# A minibinder and its target, change by change

The target was a STAS/SEC14 domain-containing protein from Gammaproteobacteria.

Target sequence: MNSIQMVGWPVVTVSFNRPASDDDARQWLVDLSGLLAREQPFSLIIQAKPNSEFSPEARRELGLWFKENRITLGAFCRGIARVVLSEEEGDRVVSDNMKKAMPFPMVSCLDFDQARDWAIERCHQTIA

Starting binder: SNLFDEFSDAEIKVIIFLAFGEGDKEEAKEKLNMTDEEFDKYYDILKEKGKEFMKEFDDFLFS

Predicted starting complex, target first:
Amino acid sequence: MNSIQMVGWPVVTVSFNRPASDDDARQWLVDLSGLLAREQPFSLIIQAKPNSEFSPEARRELGLWFKENRITLGAFCRGIARVVLSEEEGDRVVSDNMKKAMPFPMVSCLDFDQARDWAIERCHQTIA
Amino acid sequence: SNLFDEFSDAEIKVIIFLAFGEGDKEEAKEKLNMTDEEFDKYYDILKEKGKEFMKEFDDFLFS
């Protein structure tokens, strides 16, 4: 099982399954850039297992990737839904600071089906 | 109390810009409309807010 799995389009599901090697994290950043290169609307669903993580170096690289791509993300990413196990977890990980800072809507959802329905709607609103 | 409540949307964008990179002081000064003196006074606060935001960003992905 890959540490990071990314599947689907234009609703893209990203699953963090276990600690990522730096090579896996870097490949994921390449794959994220590939989504942006399509220049078409998409939305993300994030699922994370409790023991998933990046190394400090991989986190720094993700931050630099985000800084470089923030404008393009605002143009094409229609929203990100984080799947959580409780409303308390959702309030913690999709914080008010996070929602205010991001160039796209963010929500937490108690299960995958809710996240999928939300993400589908986000992809259609700017087209309709 | 939310640390970002003390900053405008433009300042938050600059804090995020500084959080994810290095050496962007001149761009930050322009966007915040600050003199060198004003910027130097607040520089460590803006960098610290960027570090705090990066931690929240990491928690969002991995919690």

Every structure and every shift in binding here came from computation, not from experiment.

## The first helix and the chain ends

The first design combined I16A with M34L, and it underperformed the starting binder in silico. Ile16, in the binder's first helix, had rested against the target's Phe66 and Ala101, while Met34 sat in a loop with no lasting target contact. The new design could not be placed on the target with confidence. Alanine may have left too little hydrophobic surface at position 16, though an effect of Leu34 on the fold was also possible. The starting binder remained the template, meaning the best design so far, on which new changes were made.

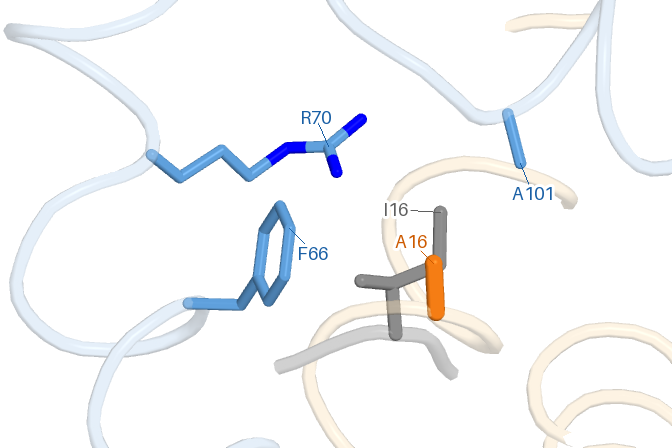
I16A beside target Phe66, Arg70 and Ala101, with the old side chain in gray, the new one in orange and target residues in blue. Here and below, any dashes link polar atoms that lie close in one sampled model; a bond that most other predictions lack is treated as absent in the text.

Next came I16Y with F62M, which also underperformed in silico and had no reliable binding mode. Phe62, in the binder's tail, had nestled among target Phe16, Ser52, Glu53 and Phe54. Methionine kept the hydrophobic character but gave up the flat ring, while tyrosine added bulk at position 16. Either could have spoiled the fit.

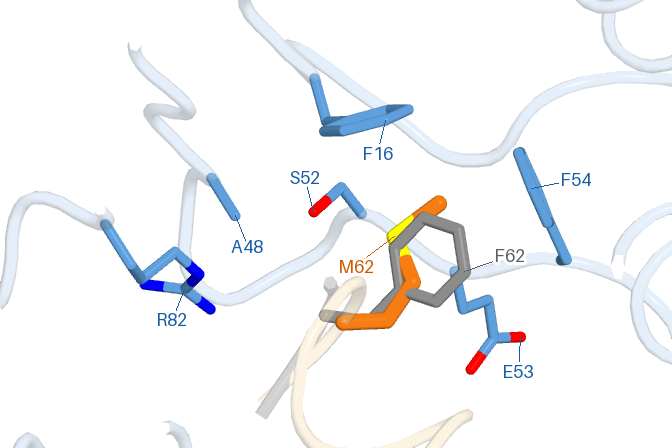
F62M among target Phe16, Ser52, Glu53 and Phe54.

L3F, on its own, roughly matched the template in silico. Leu3, in the binder's N-terminal loop, had no consistent partner, whereas Phe3 lay against target Asn97, and binder Asn2 now reached target Asp96. So extra contact did not automatically make a better design, and the template kept its leucine.

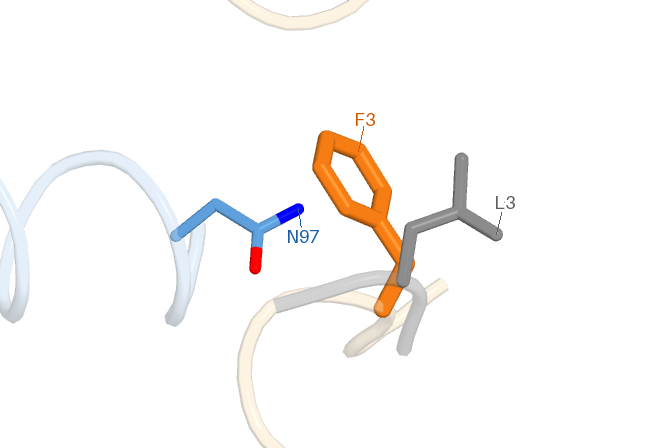
L3F next to target Asn97.

## Position 20 and the terminal loops

With F20H and E56L together, the design underperformed in silico. The binder's loop residue Phe20 had covered Gly63, Phe66 and Lys67 on a target helix, and Glu56, in the binder's third helix, had hydrogen-bonded to target Ser95 and Asn97. Histidine offered a smaller, more polar ring, and a leucine side chain could make no hydrogen bonds. With no trustworthy model of the new complex, both remained plausible causes.

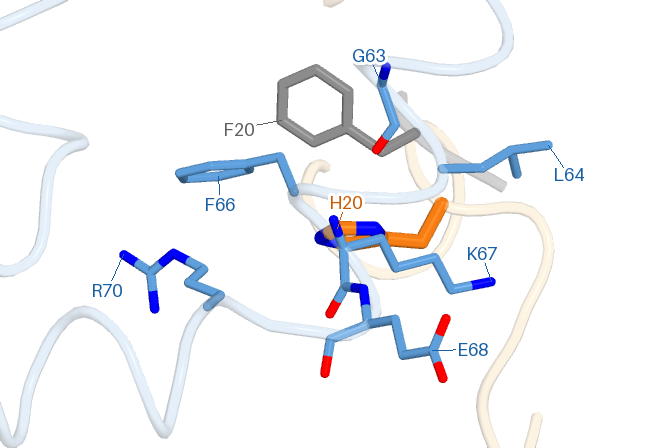
F20H, laid onto the earlier design's pose, near target Gly63, Phe66 and Lys67.

F4Y with F20Y underperformed in silico as well, and its position on the target was uncertain. Phe4, in the binder's N-terminal loop, had leaned on target Asn97. Notice how modest the chemistry was: each ring gained only a hydroxyl. Burying that group without a partner can be costly, perhaps here against the helix under Phe20, but the two changes were not separated.

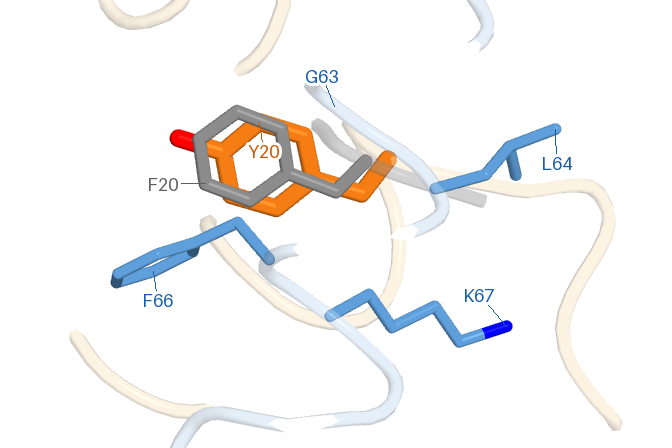
F20Y against target Gly63, Leu64, Phe66 and Lys67.

The design carrying I12L and F62G underperformed the template in silico, yielding no convincing complex. Ile12, in the first helix, had only grazed target Lys100 and Ala101, and leucine was a conservative replacement. Glycine, however, removed the whole ring that had met target Phe16 and Phe54 and could loosen the tail. That made F62G the likelier cause, though only by inference.

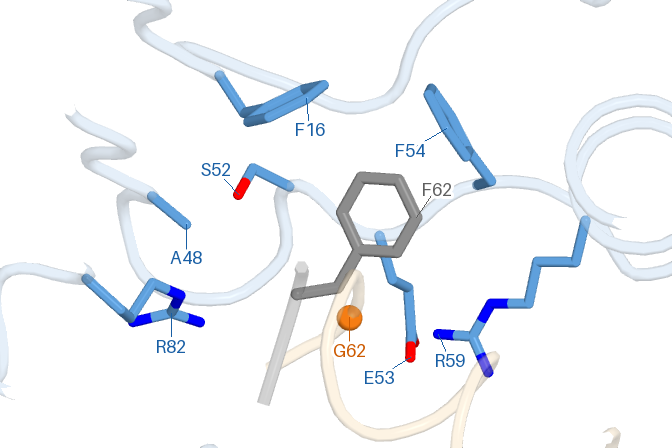
F62G with target Phe16, Ser52, Glu53 and Phe54 around it.

Pairing F20A with E56H gave a design that underperformed in silico, again without a dependable placement. Alanine could hardly cover the helical surface around target Gly63 as phenylalanine had. Histidine could form hydrogen bonds, but perhaps not with the geometry that glutamate had offered target Ser95 and Asn97.

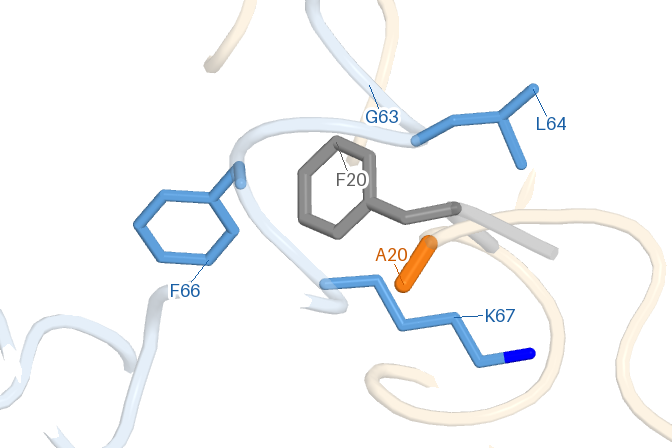
F20A, superimposed on the earlier design's pose, with target Gly63, Leu64, Phe66 and Lys67.

## In and around the third helix

The single change F60L performed about level with the template in silico. Phe60, in the third helix, had sat among target Ile46, Ile80, Arg82, Val94, Met98 and Met106. Leucine kept only the packing against Met106 and a backbone hydrogen bond to Arg82.

Why was there no clear penalty? Possibly the interface compensated. Binder Leu61 now met target Trp28 and Ile46, and binder Glu22 formed a salt bridge with target Arg70, although binder Phe17 and Phe57 let go of target Lys67 and Leu62, respectively. The template kept Phe60.

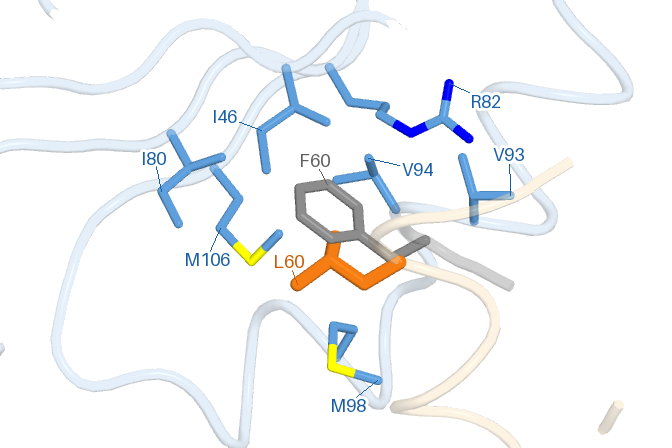
F60L among target Ile46, Ile80, Arg82, Val94, Met98 and Met106.

E56N with F60E underperformed in silico, and the prediction settled on no clear pose. The surroundings that had accepted leucine at position 60 were largely hydrophobic, so a charged carboxylate was probably hard to bury there, even near target Arg82. The shorter asparagine at position 56 may also have fallen short of target Ser95 and Asn97.

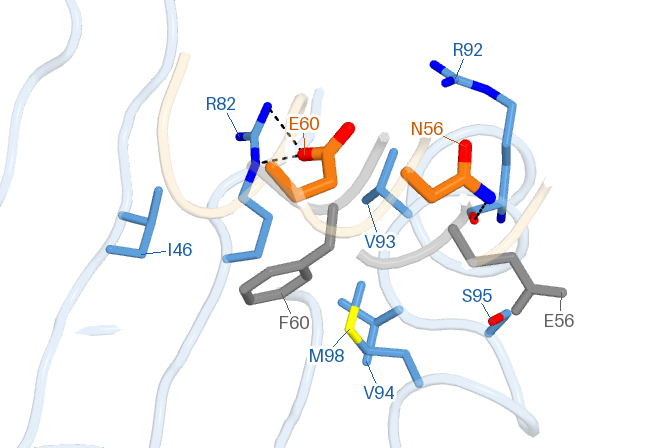
F60E and E56N near target Ile46, Arg82, Val94, Ser95 and Met98.

Then came F20D with M54V, a design that underperformed in silico and could not be positioned reliably. Aspartate put a small, charged group where a ring had lain against target Phe66. Met54 had no regular target contact, but valine, with its branch close to the backbone, tends to suit helices poorly and may have unsettled the third helix.

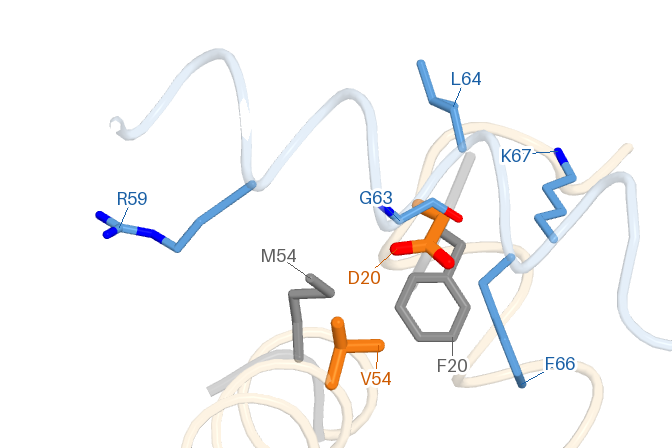
F20D and M54V, laid onto the earlier design's pose, near target Arg59, Gly63, Phe66 and Lys67.

F53L with M54E came out about even with the template in silico and was not retained. In the third helix, Phe53 had touched target Met98, Ala101 and Met102; leucine touched Asn97 and Ala101. Glu54, like the methionine before it, found no stable partner. Binder Phe17 lost target Lys67 and binder Phe20 lost target Gly63, yet a smaller hydrophobic residue at position 53 appeared to suffice.

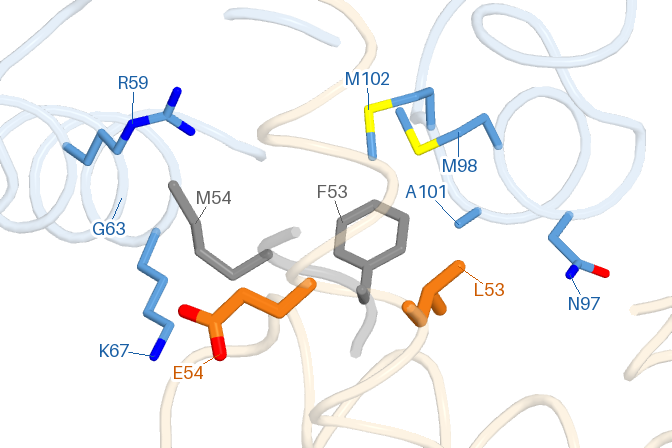
F53L and M54E with target Asn97, Met98, Ala101 and Met102.

When F4T was combined with F62N, the result underperformed in silico. Both ends of the binder traded a ring for a small polar group, one facing target Asn97 and the other the patch around target Phe16. Lost packing was a reasonable guess, but the modelled complex was too uncertain to show which end mattered.

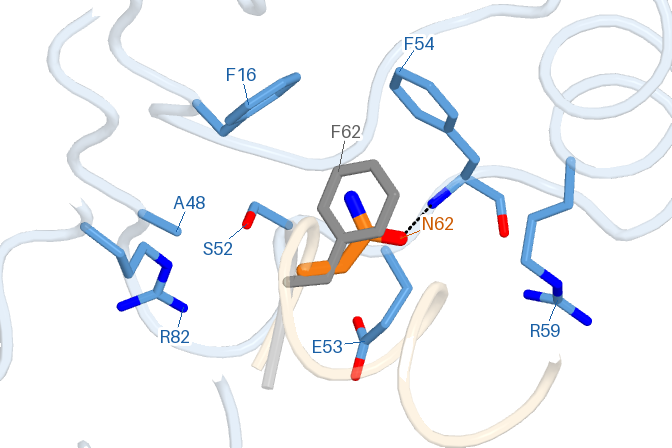
F62N facing target Phe16, Ser52, Glu53 and Phe54.

## Around target Arg70 and the binder's termini

K13E outperformed the template in silico by a wide margin. Lys13, in the first helix, had only brushed target Arg70, putting positive charge near positive charge. Glutamate reversed the sign and formed a salt bridge with that arginine. Farther away, binder Asp58 gained a backbone hydrogen bond to target Arg59, and binder Leu61 settled against target Ile46.

Because this change stood alone, the gain belonged to it, most likely through turning a repulsion into an attraction. This design became the template.

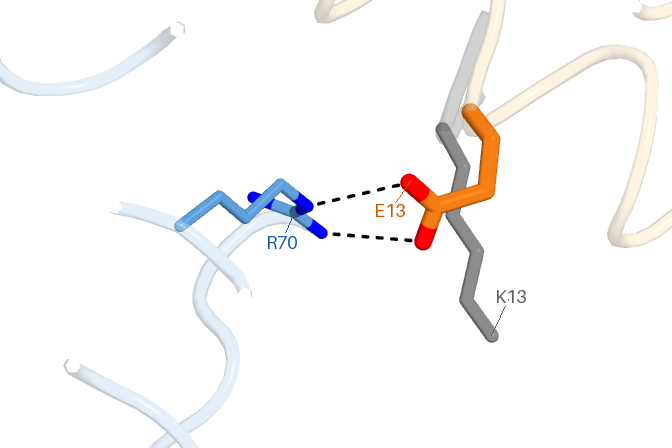
K13E beside target Arg70.

On that template, S63W underperformed in silico and was dropped. The binder's terminal serine now made only glancing contact with target Arg82, Glu89, Arg92 and Val93. Tryptophan lay against target Ser52 and Glu53, hydrogen-bonded to Ser52 and made a backbone hydrogen bond to Arg92, while binder Phe20 lost target Met102. The bulky ring may have shifted the binder, but the contacts gave no clear explanation.

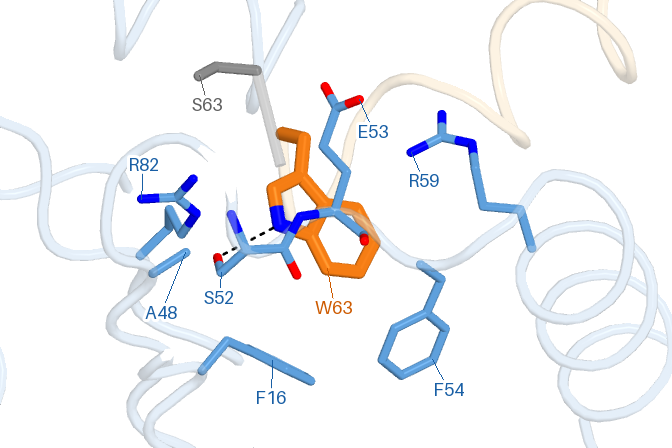
S63W near target Ser52, Glu53 and Arg82.

L3F returned, this time in the presence of Glu13, and underperformed in silico. Leucine and phenylalanine both lay against target Asn97 and made a backbone hydrogen bond to it. Nearby, binder Asn2 gained contact with target Asp96, Phe4 a backbone hydrogen bond to target Asn97, and Asp5 a salt bridge with target Lys100. But binder Phe20 lost target Met102, and Asp58 lost its bond to target Arg59. Those distant losses may have outweighed the local gains, and Leu3 stayed.

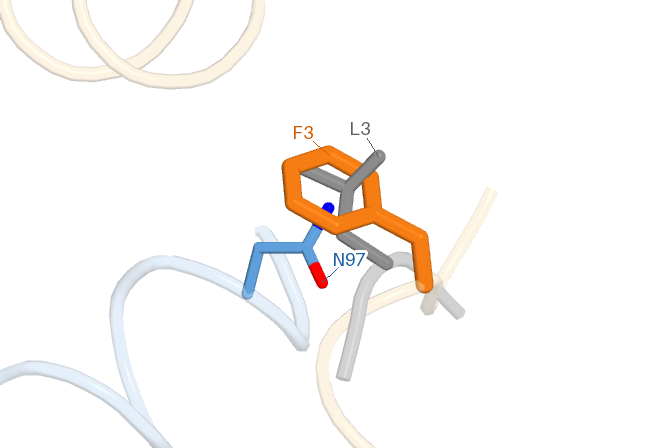
L3F alongside target Asn97.

## The helices and the N-terminal loop

Together, I16V and L61W outperformed the template in silico. Leu61, in the third helix, had contacted target Phe16, Trp28, Ile46 and Leu62. Tryptophan kept them all and extended to Phe66, though it gave up a backbone hydrogen bond to target Arg82. Ile16 had touched target Arg70 and Ala101, and valine kept only Ala101. Elsewhere, binder Phe17 gained a backbone hydrogen bond to target Lys67 and Ser63 a hydrogen bond to target Arg82, while Phe57 lost target Met102.

Fuller packing by the large ring was an appealing explanation, but valine could have contributed too. Both changes entered the template.

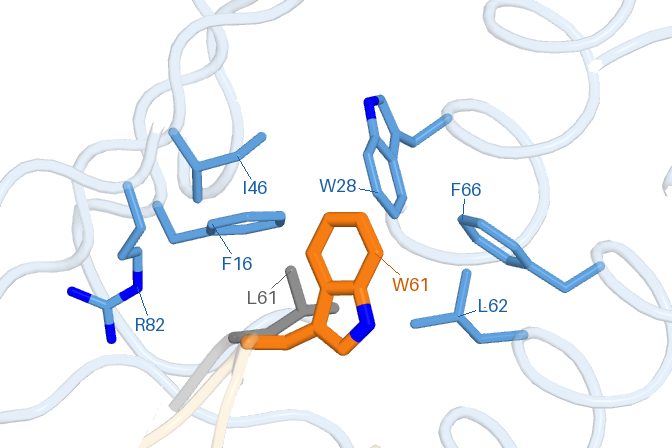
L61W among target Phe16, Trp28, Ile46, Leu62 and Phe66.

D9H made no appreciable difference in silico. Neither aspartate nor histidine at this first-helix position held a contact with the target, which probably explained why removing the negative charge mattered so little. The template kept Asp9.

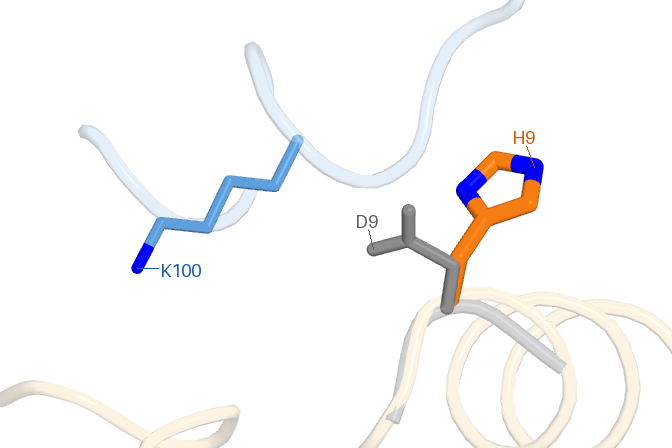
D9H shown with target Lys100.

The design with L3F and F4L outperformed the template in silico, and both changes were carried forward. Position 3 kept its packing and backbone hydrogen bond with target Asn97. Phe4 had rested on target Asn97, Lys100 and Ala101; leucine released Ala101 but added a backbone hydrogen bond to Asn97. Binder Asn2 also came to lie against target Asp96 and hydrogen-bonded to it.

Recall that L3F alone had been neutral on one template and unfavorable on another. A smaller neighbor may have let the loop sit better, but F4L was never tried alone and the template had changed, so the credit stayed with the pair.

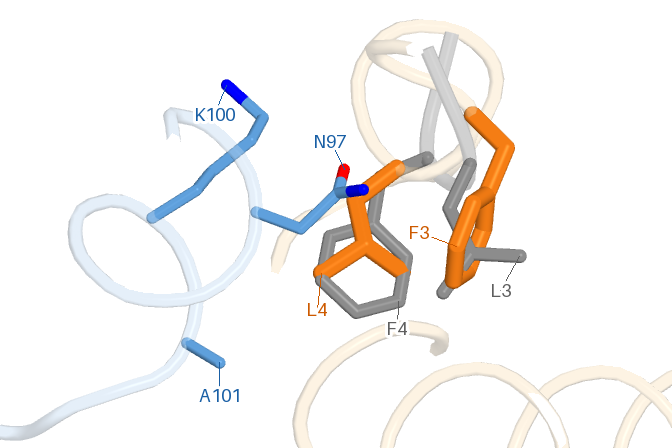
F4L and L3F beside target Asn97, Lys100 and Ala101.

M54K with W61L ran about level with the template in silico and did not replace it. Met54 had skimmed target Arg59 and Gly63, and lysine made no persistent contact. Back at position 61, leucine kept target Phe16, Trp28 and Ile46, lost Leu62 and Phe66, and recovered the backbone hydrogen bond to Arg82. Binder Val16 moved from target Ala101 to Phe66, binder Phe57 took over target Met102 from Phe20, and binder Asp5 lost its salt bridge with target Lys100. These exchanges may have balanced out, a caution against crediting the earlier gain to tryptophan alone.

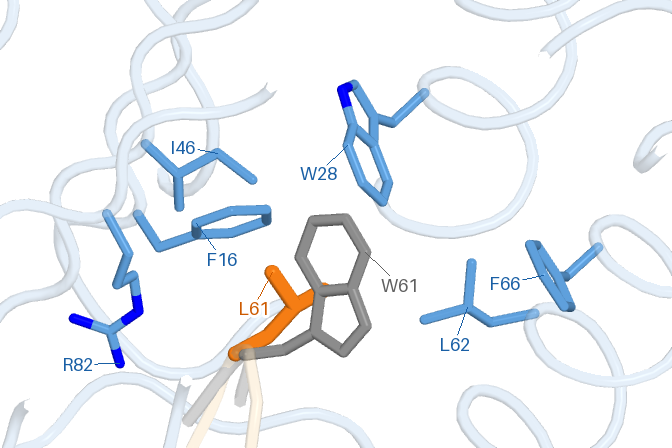
W61L with target Phe16, Trp28, Ile46, Leu62, Phe66 and Arg82.

## The whole interface

The best design overall carried L3F, F4L, K13E, I16V and L61W. It far outperformed the starting binder in silico, and its interface was predicted with confidence.

Final binder: SNFLDEFSDAEIEVIVFLAFGEGDKEEAKEKLNMTDEEFDKYYDILKEKGKEFMKEFDDFWFS

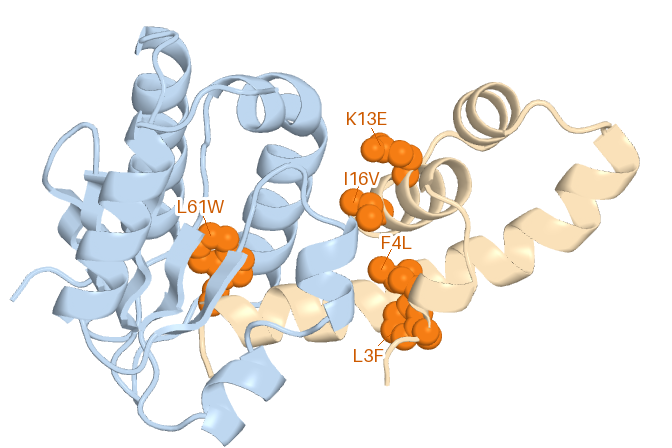
The whole final complex, with the target in pale blue, the binder in pale orange and side chains that differ from the start as orange spheres.

So what did this target want from a binder? The predictions favored a hydrophobic face on the third helix: Phe53 and Phe57 around target Met98, Phe60 by target Ile46 and Met106, and Trp61 by target Trp28. Leucine was tolerated at positions 53, 60 and 61 in separate designs. The predictions also favored keeping phenylalanine at position 20, against target Phe66 and Lys67, and at position 62, against target Phe16 and Phe54, along with Glu56 for its hydrogen bonds to target Ser95 and Asn97. Every design that replaced one of these three underperformed, although each carried a second change.

Around that core, the clearest predicted preference was for glutamate at position 13, opposite target Arg70. A branched hydrophobic residue suited position 16, and Phe3 paired with Leu4 suited the loop running along target Asp96, Asn97 and Lys100.

The predictions argued against lysine facing Arg70, tryptophan at position 63 and, less certainly, a negative charge at position 60. Added contacts alone were a poor guide: what the predictions favored was a side chain that suited its own patch and also worked with the rest of the interface.